# Mutational analysis of a minibinder against a molybdenum ABC transporter substrate-binding protein

A tyrosine projecting from a β-strand marked the site, where a helix, a loop and a strand of the starting minibinder converged on its ring. It belongs to the target, the molybdenum ABC transporter substrate-binding protein from Micrococcaceae.

Target sequence: MPAFVRATGQPVEVVYDSTARLLERINAGAQPAIFLGLSGSLGRTQPPRGGAFHAAAHIVSSGIGVAAAPDANAPSITTVEELAFALTRCRSVAYSRTRPSGTYFGRMLQDLGIADIVNSRATFVEEGSTTSALIDGRAVLAVQQISELKLVPEVTFLGPLPAAVQRYTEFSTYLCSKAANENVATALFNFLGSSLARSAYSAAGLQAY

Starting binder, 79 residues: EEEEEDDDDDEEAFFMKIFKLLLKLVILLLRAAADDLFDEEDFRKKLEDILNEIRRALRDGRFQPKFDGIVIIVAPPSQ

Modelled complex:
Amino acid sequence: MPAFVRATGQPVEVVYDSTARLLERINAGAQPAIFLGLSGSLGRTQPPRGGAFHAAAHIVSSGIGVAAAPDANAPSITTVEELAFALTRCRSVAYSRTRPSGTYFGRMLQDLGIADIVNSRATFVEEGSTTSALIDGRAVLAVQQISELKLVPEVTFLGPLPAAVQRYTEFSTYLCSKAANENVATALFNFLGSSLARSAYSAAGLQAY
Amino acid sequence: EEEEEDDDDDEEAFFMKIFKLLLKLVILLLRAAADDLFDEEDFRKKLEDILNEIRRALRDGRFQPKFDGIVIIVAPPSQ
Repeated sequence: MPAFVRATGQPVEVVYDSTARLLERINAGAQPAIFLGLSGSLGRTQPPRGGAFHAAAHIVSSGIGVAAAPDANAPSITTVEELAFALTRCRSVAYSRTRPSGTYFGRMLQDLGIADIVNSRATFVEEGSTTSALIDGRAVLAVQQISELKLVPEVTFLGPLPAAVQRYTEFSTYLCSKAANENVATALFNFLGSSLARSAYSAAGLQAY
Repeated sequence: EEEEEDDDDDEEAFFMKIFKLLLKLVILLLRAAADDLFDEEDFRKKLEDILNEIRRALRDGRFQPKFDGIVIIVAPPSQ
């Protein structure tokens, strides 16, 4: 059992910001105990002279997926060809033109040469989840971040976009070199990468490693 | 019967409670960073609620762990 020392001051502080601004804080001297962010944003896992971070672990990824309306025949989308066939043959696919997943999806349709056909029948959802269009019958397929699709048990999750046309974002935890000598910070780092934590990430709709 | 073993079990239970609250915090931050849909007011409320729950658990516990330097920084995708 590790011994605990009585703490003073605030025990937990959260800084939520863009990658660029967080790196500015670190370059200016901030030393977080745990950094949570895009994999690779802090660079090397072995800093030359005891740099900012001692260890890193990949914990989740996030990607774009497709869901089908309840009771609809669920097409296969495992390959780019199968995805294109499903999209060009369905009555309507719902996606957002303004949200990051939908902006990416719209470019994907153009790159595949199917944008005119798909968009002629598409349901554009600019407020809330695209799954709303599956529930109220406006569309038979919907596109959004996988984590958001999995929050809606009424719809049928078909899977991620095929790897060749997917945009995965990977997240890692980093243990600060200063904090690596603290039993609590190291134990927290290990806990956040544990099987219990990975189960919780998955239950929350994230793709755990 | 060792009373010290009972105190150690209480300490382990307290420690696990704190880590589970921090895990909830991490999940909130990961969802905010990964999801398309971001409601700043809702996020700030949920963040404040979790942080207050952590602070209460630390004040009410028999054990006072040292958390100096524990700062969780989240970098949402900005590309």

All structures and binding effects described here, however plausible, were computed rather than measured.

Binder helix 2 lay along a hydrophobic surface that included target L188, F191, Y201 and F171. The following loop met a polar patch around target R99 and E148, helix 3 flanked target P11 to Y16 (the central tyrosine), and binder residues 70–75 formed a strand paired with target strands. Each step was compared with the baseline, the best design at that point. Target residues are labelled as such; all others are the binder's.

## 1. R31P/L47N

R31, in helix 2, touched target S147, L151 and L206 and hydrogen-bonded to the backbone of target A204, while L47, in helix 3, rested on target V14. The variant ranked far worse than the starting design.

The binder shifted, P31 retained only target S147, and N47 made no stable contact. Proline probably distorted the helix as well as removing the hydrogen bond, although the loss of leucine may also have contributed.

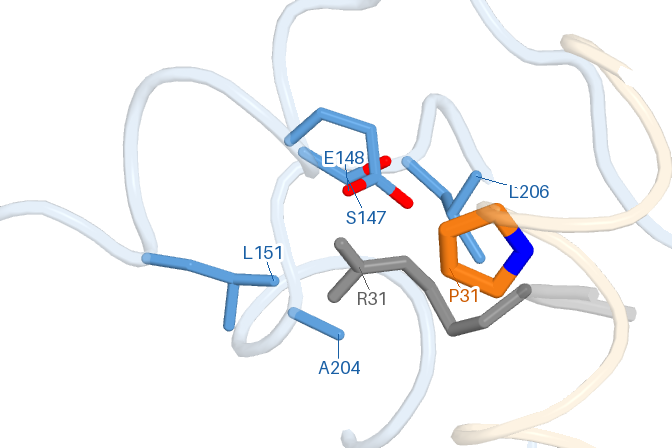
R31P near target S147, L151, A204 and L206, with the old side chain gray, the new one orange and target residues blue. The close-ups each come from a single predicted structure, whose polar contacts are dashed; the text follows the consensus of the predictions, so the two can differ.

## 2. L23Y/D36I/K66W

L23, in helix 2, sat among target F191, A197, A200 and Y201. Loop residue D36 hydrogen-bonded to target S101 and E148, and K66 had no steady partner. The combination was predicted to be strongly deleterious.

The binder could not be placed reliably, so no new contacts could be read. Crowding by tyrosine and loss of the aspartate's polar bonds were both possible causes.

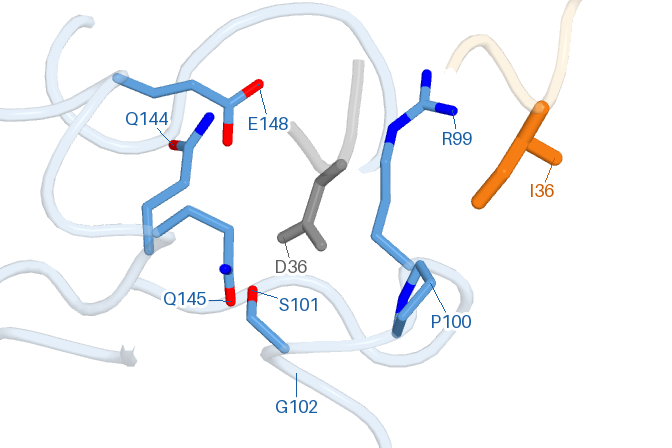
D36I, with the variant laid onto the earlier pose, near target R99, P100, S101 and E148.

## 3. I73A/A75Q/P77L

In the strand, I73 contacted target L22, P32 and F35, and A75 met target T19; just beyond it, P77 lay against target T169 and F171. These mutations were predicted to be neutral overall and were not kept.

A73 preserved the contact with target F35 and the backbone bond to target L36, Q75 hydrogen-bonded to target T19, and L77 only grazed target T169. Intact strand pairing and the new bond may have offset the lost packing.

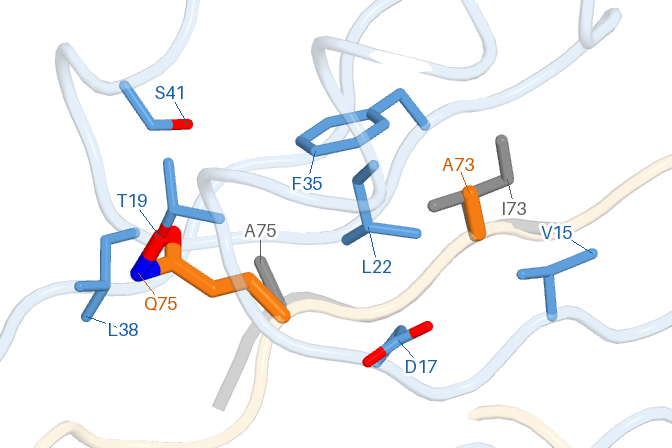
I73A and A75Q with target T19, L22 and F35.

## 4. K66I/V74A/S78I

Strand residue V74 paired with the backbone of target V15 and D17 and touched target Y16 and L36, whereas loop residues K66 and S78 had no stable contacts. The variant scored level with the baseline, which stayed in place.

A74 kept all of valine's partners, suggesting that this position worked largely through its backbone. I66 reached target N181 and V184, but F15 lost its contact with the latter.

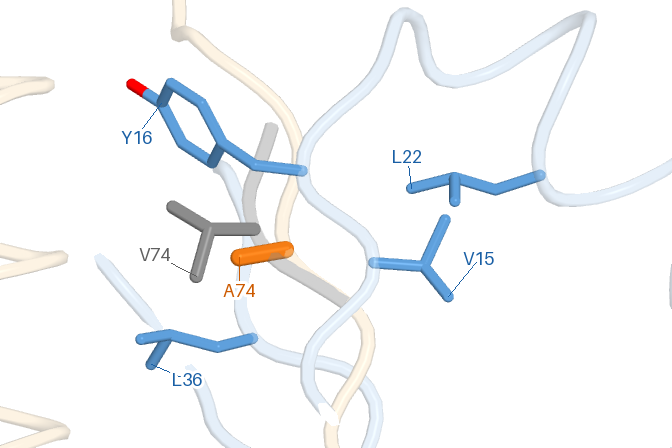
V74A beside target V15, Y16 and L36.

## 5. L29A/I72F

L29, in helix 2, leaned on target V14, and I72 formed backbone bonds with target E13 and V15. Predicted binding was essentially unchanged, and the baseline was retained.

A29 lost contact. F72 lay among target V15, L22, I26, P32 and F35 and paired with target I34 and L36, much as I73 had done. The strand had apparently changed register, placing the ring in a hydrophobic pocket at no net gain.

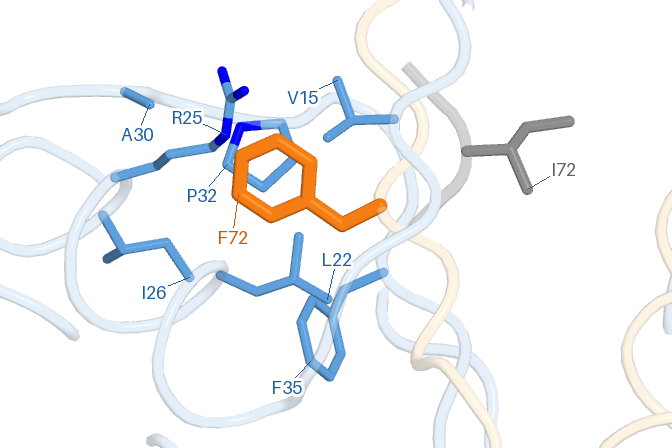
I72F among target V15, L22, I26, P32 and F35.

## 6. F19K/L25Q

Both mutations fell in helix 2, where F19 covered target V184, A187, L188 and F191 and L25 touched target V14. Together they were predicted to diminish binding sharply.

K19 reached only target F191, Q25 had no steady partner, and neighbouring F15, M16 and L22 also lost contacts. Polar side chains probably suited this nonpolar surface poorly, loosening the early turns of the helix.

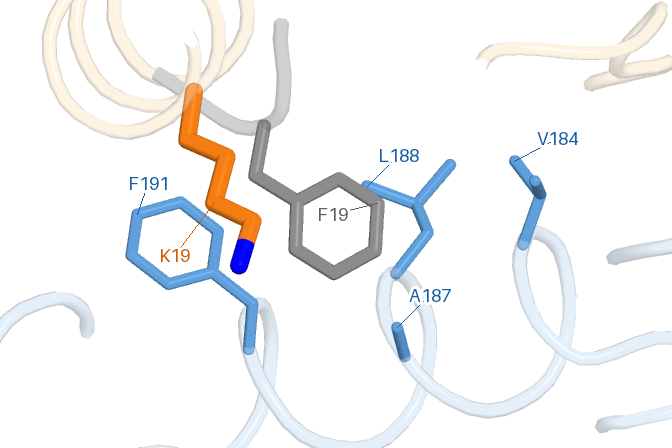
F19K facing target V184, A187, L188 and F191.

## 7. L30F/D36E/R55Q

L30, in helix 2, occupied a pocket lined by target L36, I59, V60, F171, Y201 and L206. D36 bonded to target S101 and E148, and R55, in helix 3, brushed target Q10. This variant scored far below the baseline.

F30 lay toward target S61, S62 and T169, E36 still bonded to target S101, and Q55 was free of the target. Farther along the helix, F15, M16 and F19 lost contacts. The ring may have been too bulky to seat properly, but its effect was not isolated.

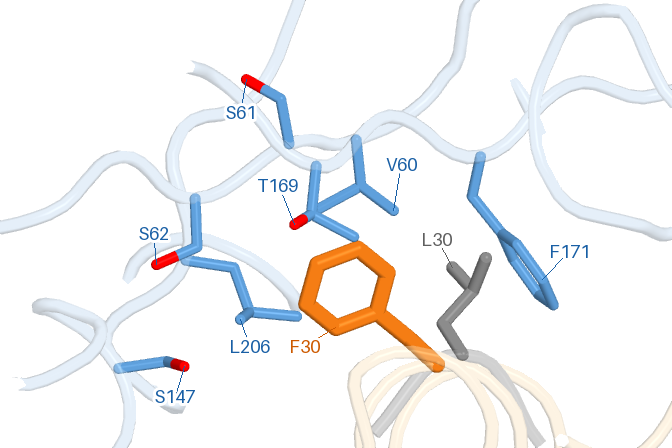
L30F with target V60, S62, T169, F171 and L206.

## 8. L37K/D68N/P76K

All three positions were in loops. L37 lay against target R99, G128, S129 and E148, D68 skimmed target E182, and P76 touched target Y16. The set was predicted to boost binding and became the baseline.

In a shifted pose, K37 formed a salt bridge with target E148, K76 added a backbone bond to target D17, and N68 lightly touched target P11. Matching the glutamate's charge and extending the strand pairing were both plausible sources of the gain.

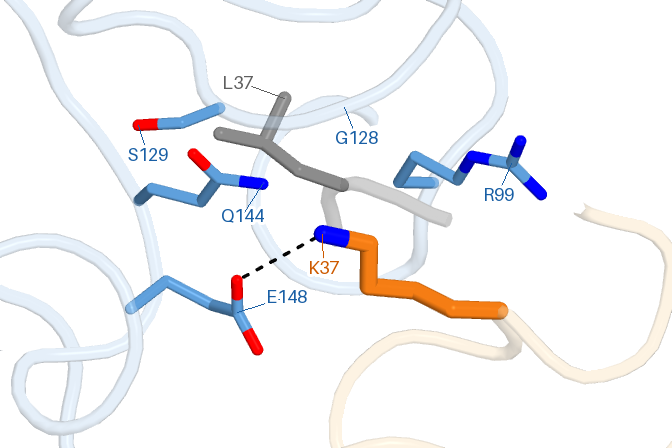
L37K, with the old binder laid onto the new pose, near target R99, G128 and E148.

## 9. L30F/K76R

In the new baseline, L30 contacted target V60, F171, Y201 and L206, while K76 lay along target Y16 and D17. The pair ranked far worse.

R76 kept the backbone bond to target D17. F30 again moved toward target S61, S62 and T169 and away from target Y201. Since L30F had now fared badly with different companions, poor fit of the rigid ring was the likelier explanation.

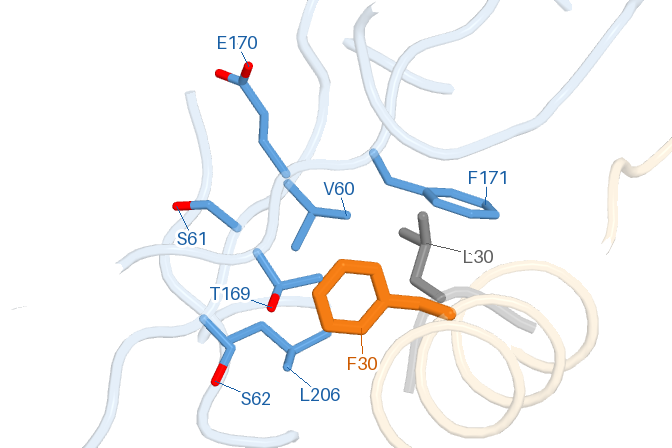
L30F beside target V60, S61, S62, T169 and F171.

## 10. M16H/I72A

M16, in helix 2, rested on target F191; I72 paired with target E13 and V15 and touched target L36. The mutations were predicted to be deleterious.

H16 made only glancing contact with target F191 and L196. A72 held its backbone bonds but no longer reached target L36. Reduced hydrophobic packing at either position could have accounted for the decline.

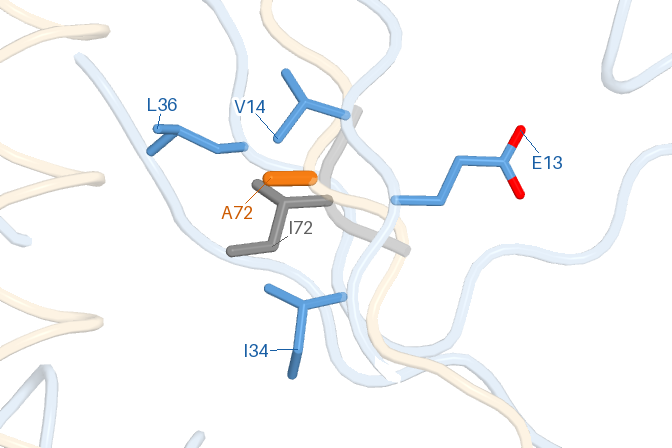
I72A with target E13, V14, I34 and L36.

## 11. K66P/V71T

K66, in the loop before the strand, grazed target V184. V71 touched target P32 and paired with the backbone of target A33 and I34. The variant scored above the baseline and replaced it.

T71 gained a hydrogen bond to target E13 while keeping the pairing with target A33, and P66 remained peripheral. Threonine preserves valine's strand-favoring branched shape and adds a hydroxyl, whereas proline may have stiffened the loop. Either could have helped.

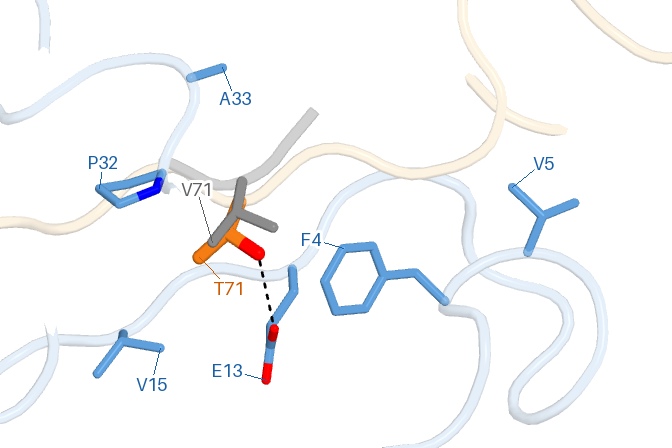
V71T near target E13, P32 and A33.

## 12. R62P/I73A

Loop residue R62 had no stable contact, while I73 now filled the pocket formed by target V15, L22, I26, P32 and F35. A large loss of binding was predicted.

A73 stayed paired but lost target V15 and I26, and the pose shifted. Because I73A had been tolerated in step 3, truncation alone was an incomplete explanation. Proline may have strained the loop, or the pocket may have mattered more in this background.

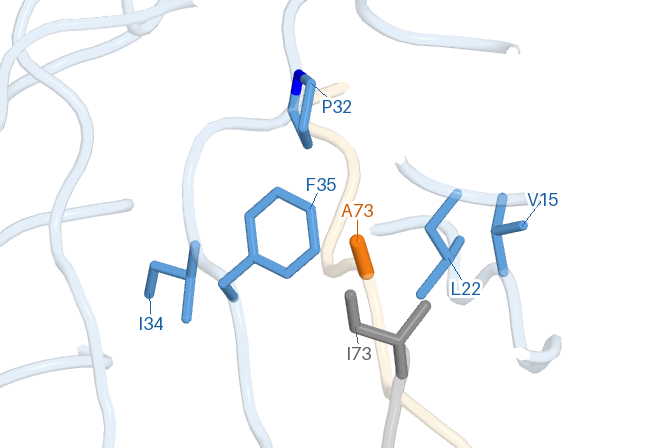
I73A, with the old binder laid onto the new pose, among target V15, L22, P32 and F35.

## 13. L47I/I70F/T71K

L47 made slight contact with target V14. At the start of the strand, I70 touched target V12, A33 and N181, and T71 hydrogen-bonded to target E13. The design ranked worse than the baseline.

I47 lost contact, F70 reached toward target V184 and L188, and K71 formed a salt bridge with target E13. F67 lost its hold on target V184, so the new ring may have competed with an existing one.

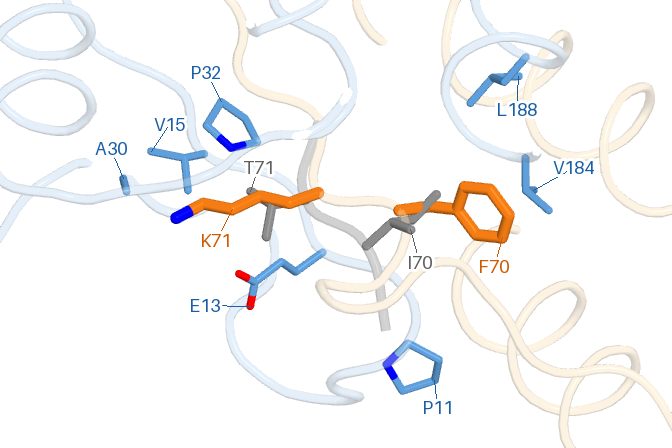
I70F and T71K with target E13, P32, V184 and L188.

## 14. E11K/L22I/L58I

In helix 2, E11 had no steady partner and L22 touched target L188; in helix 3, L58 met target P11. The changes were predicted to be neutral and were not carried forward.

Both isoleucines kept the leucines' contacts, and K11 stayed off the interface. These nonpolar positions appeared to tolerate a change in branching.

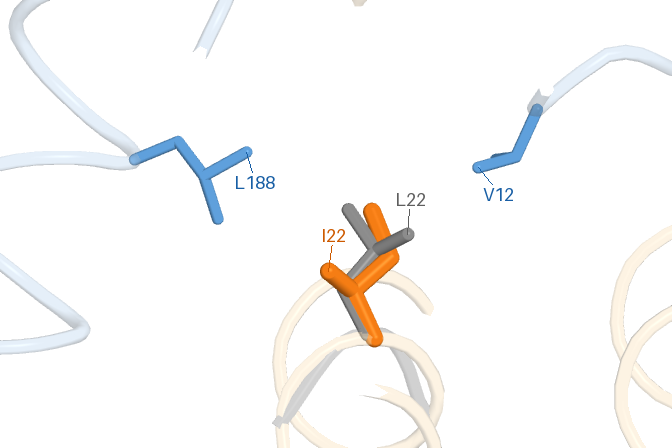
L22I near target V12 and L188.

## 15. K37R/I54D/I72N

K37 formed the salt bridge with target E148, I54 in helix 3 skirted target P11 and V12, and I72 lay against target V12 and L36. The result scored far below the baseline.

The pose shifted. R37 kept the bridge but approached the like charge of target R99, and D54 sat against nonpolar target P11. N72 bonded to the backbone of target Y16 but lost isoleucine's packing and its pairing with target E13. Any of these could have been costly.

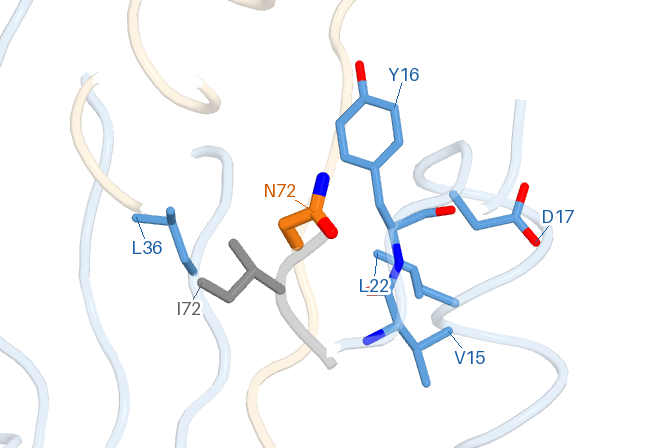
I72N, with the old binder laid onto the new pose, near target V15, Y16 and L36.

## 16. I70F/T71K

These mutations recurred without L47I, again replacing an isoleucine beside target V12, A33 and N181 and a threonine bonded to target E13. They were predicted to be strongly deleterious.

F70 again extended to target V184 and L188, and K71 again bridged to target E13. Larger side chains seemed to suit this end of the strand poorly, despite the charge pair. The contacts did not explain why the loss exceeded that in step 13.

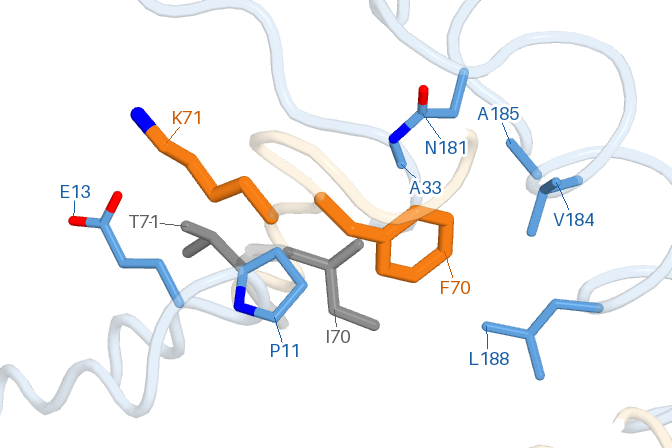
I70F and T71K beside target E13, A33, V184, A185 and L188.

## 17. L23F/R31K/E40I

L23 nestled against target F191, A197, A200 and Y201, and R31 spanned target S147, L151 and A204. Loop residue E40 formed a salt bridge with target R99 and bonded to the backbone of target G128. The variant ranked far worse.

F23 added target L192, but nearby M16 and I27 lost contacts, possibly through crowding. K31 kept only the hydrogen bond to target A204, and I40 disengaged. These losses probably outweighed the ring's extra packing.

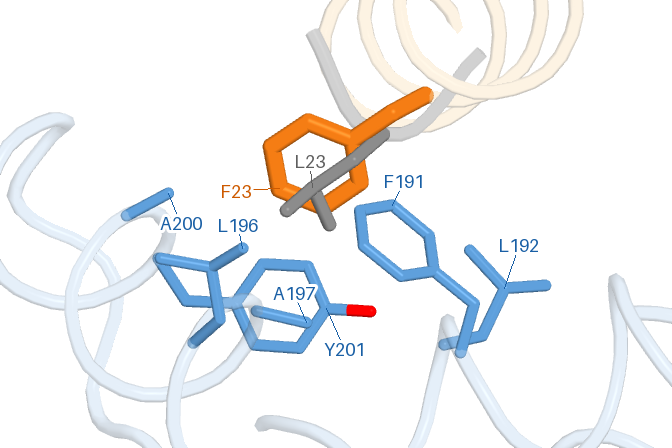
L23F among target F191, L192, A197, A200 and Y201.

## 18. L25P/I73L/A75L

L25, midway along helix 2, brushed target V12. I73 occupied the pocket around target F35, and A75 paired with target L36 and touched target L38. The combination was predicted to diminish binding greatly.

L73 retained every partner and L75 gained several, including target T19 and F35. However, P25 made no stable contact, the pose shifted, and L23, L29 and R31 lost contacts. Disruption of the helix by proline was the most likely cause.

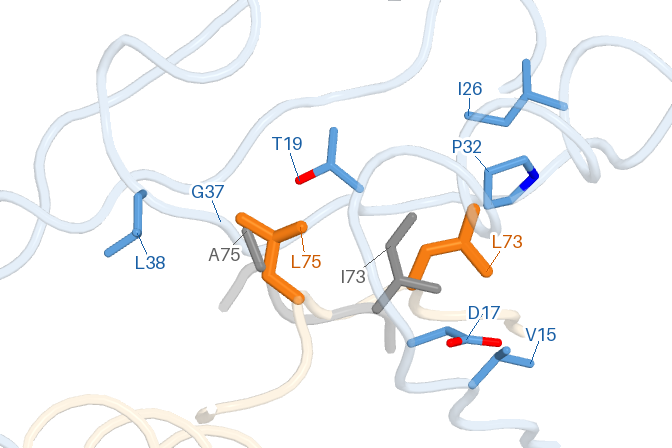
I73L and A75L with target V15, T19, I26, P32 and L38.

## The best design and what the target favors

The best design came from step 11, carried L37K/K66P/D68N/V71T/P76K, and ranked far better than the start, with a confidently predicted interface.

Final sequence: EEEEEDDDDDEEAFFMKIFKLLLKLVILLLRAAADDKFDEEDFRKKLEDILNEIRRALRDGRFQPPFNGITIIVAKPSQ

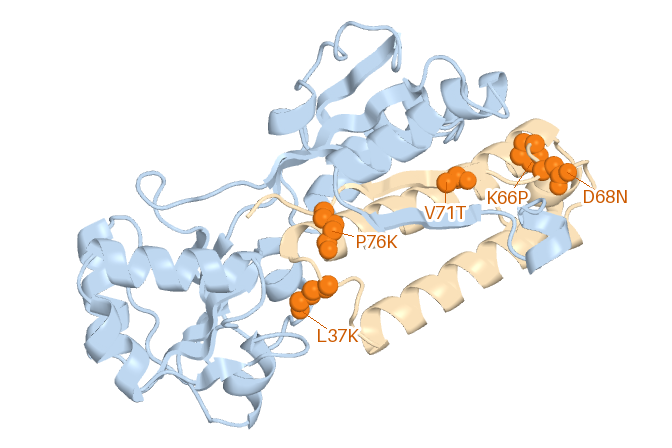
The final complex, with the target pale blue, the binder pale orange and side chains that differ from the start as orange spheres.

The predictions favored an unbroken helix with a hydrophobic face: M16 and aromatic F19 over target F191, leucines at 23 and 30, and R31 reaching the backbone of target A204. They also favored a strand paired with the target on both sides, with isoleucines at 70, 72 and 73, a small hydroxyl-bearing residue at 71 for target E13, and backbone pairing continued through K76. In the loop after helix 2, complementary charges were preferred, K37 for target E148 and D39 and E40 for target R99.

Variants scored lower when they put proline in helix 2, aromatic rings at 23, 30 or 70, or polar residues at hydrophobic positions such as 19 and 72. Because mutations were always made in groups, these preferences remain inferences about individual positions.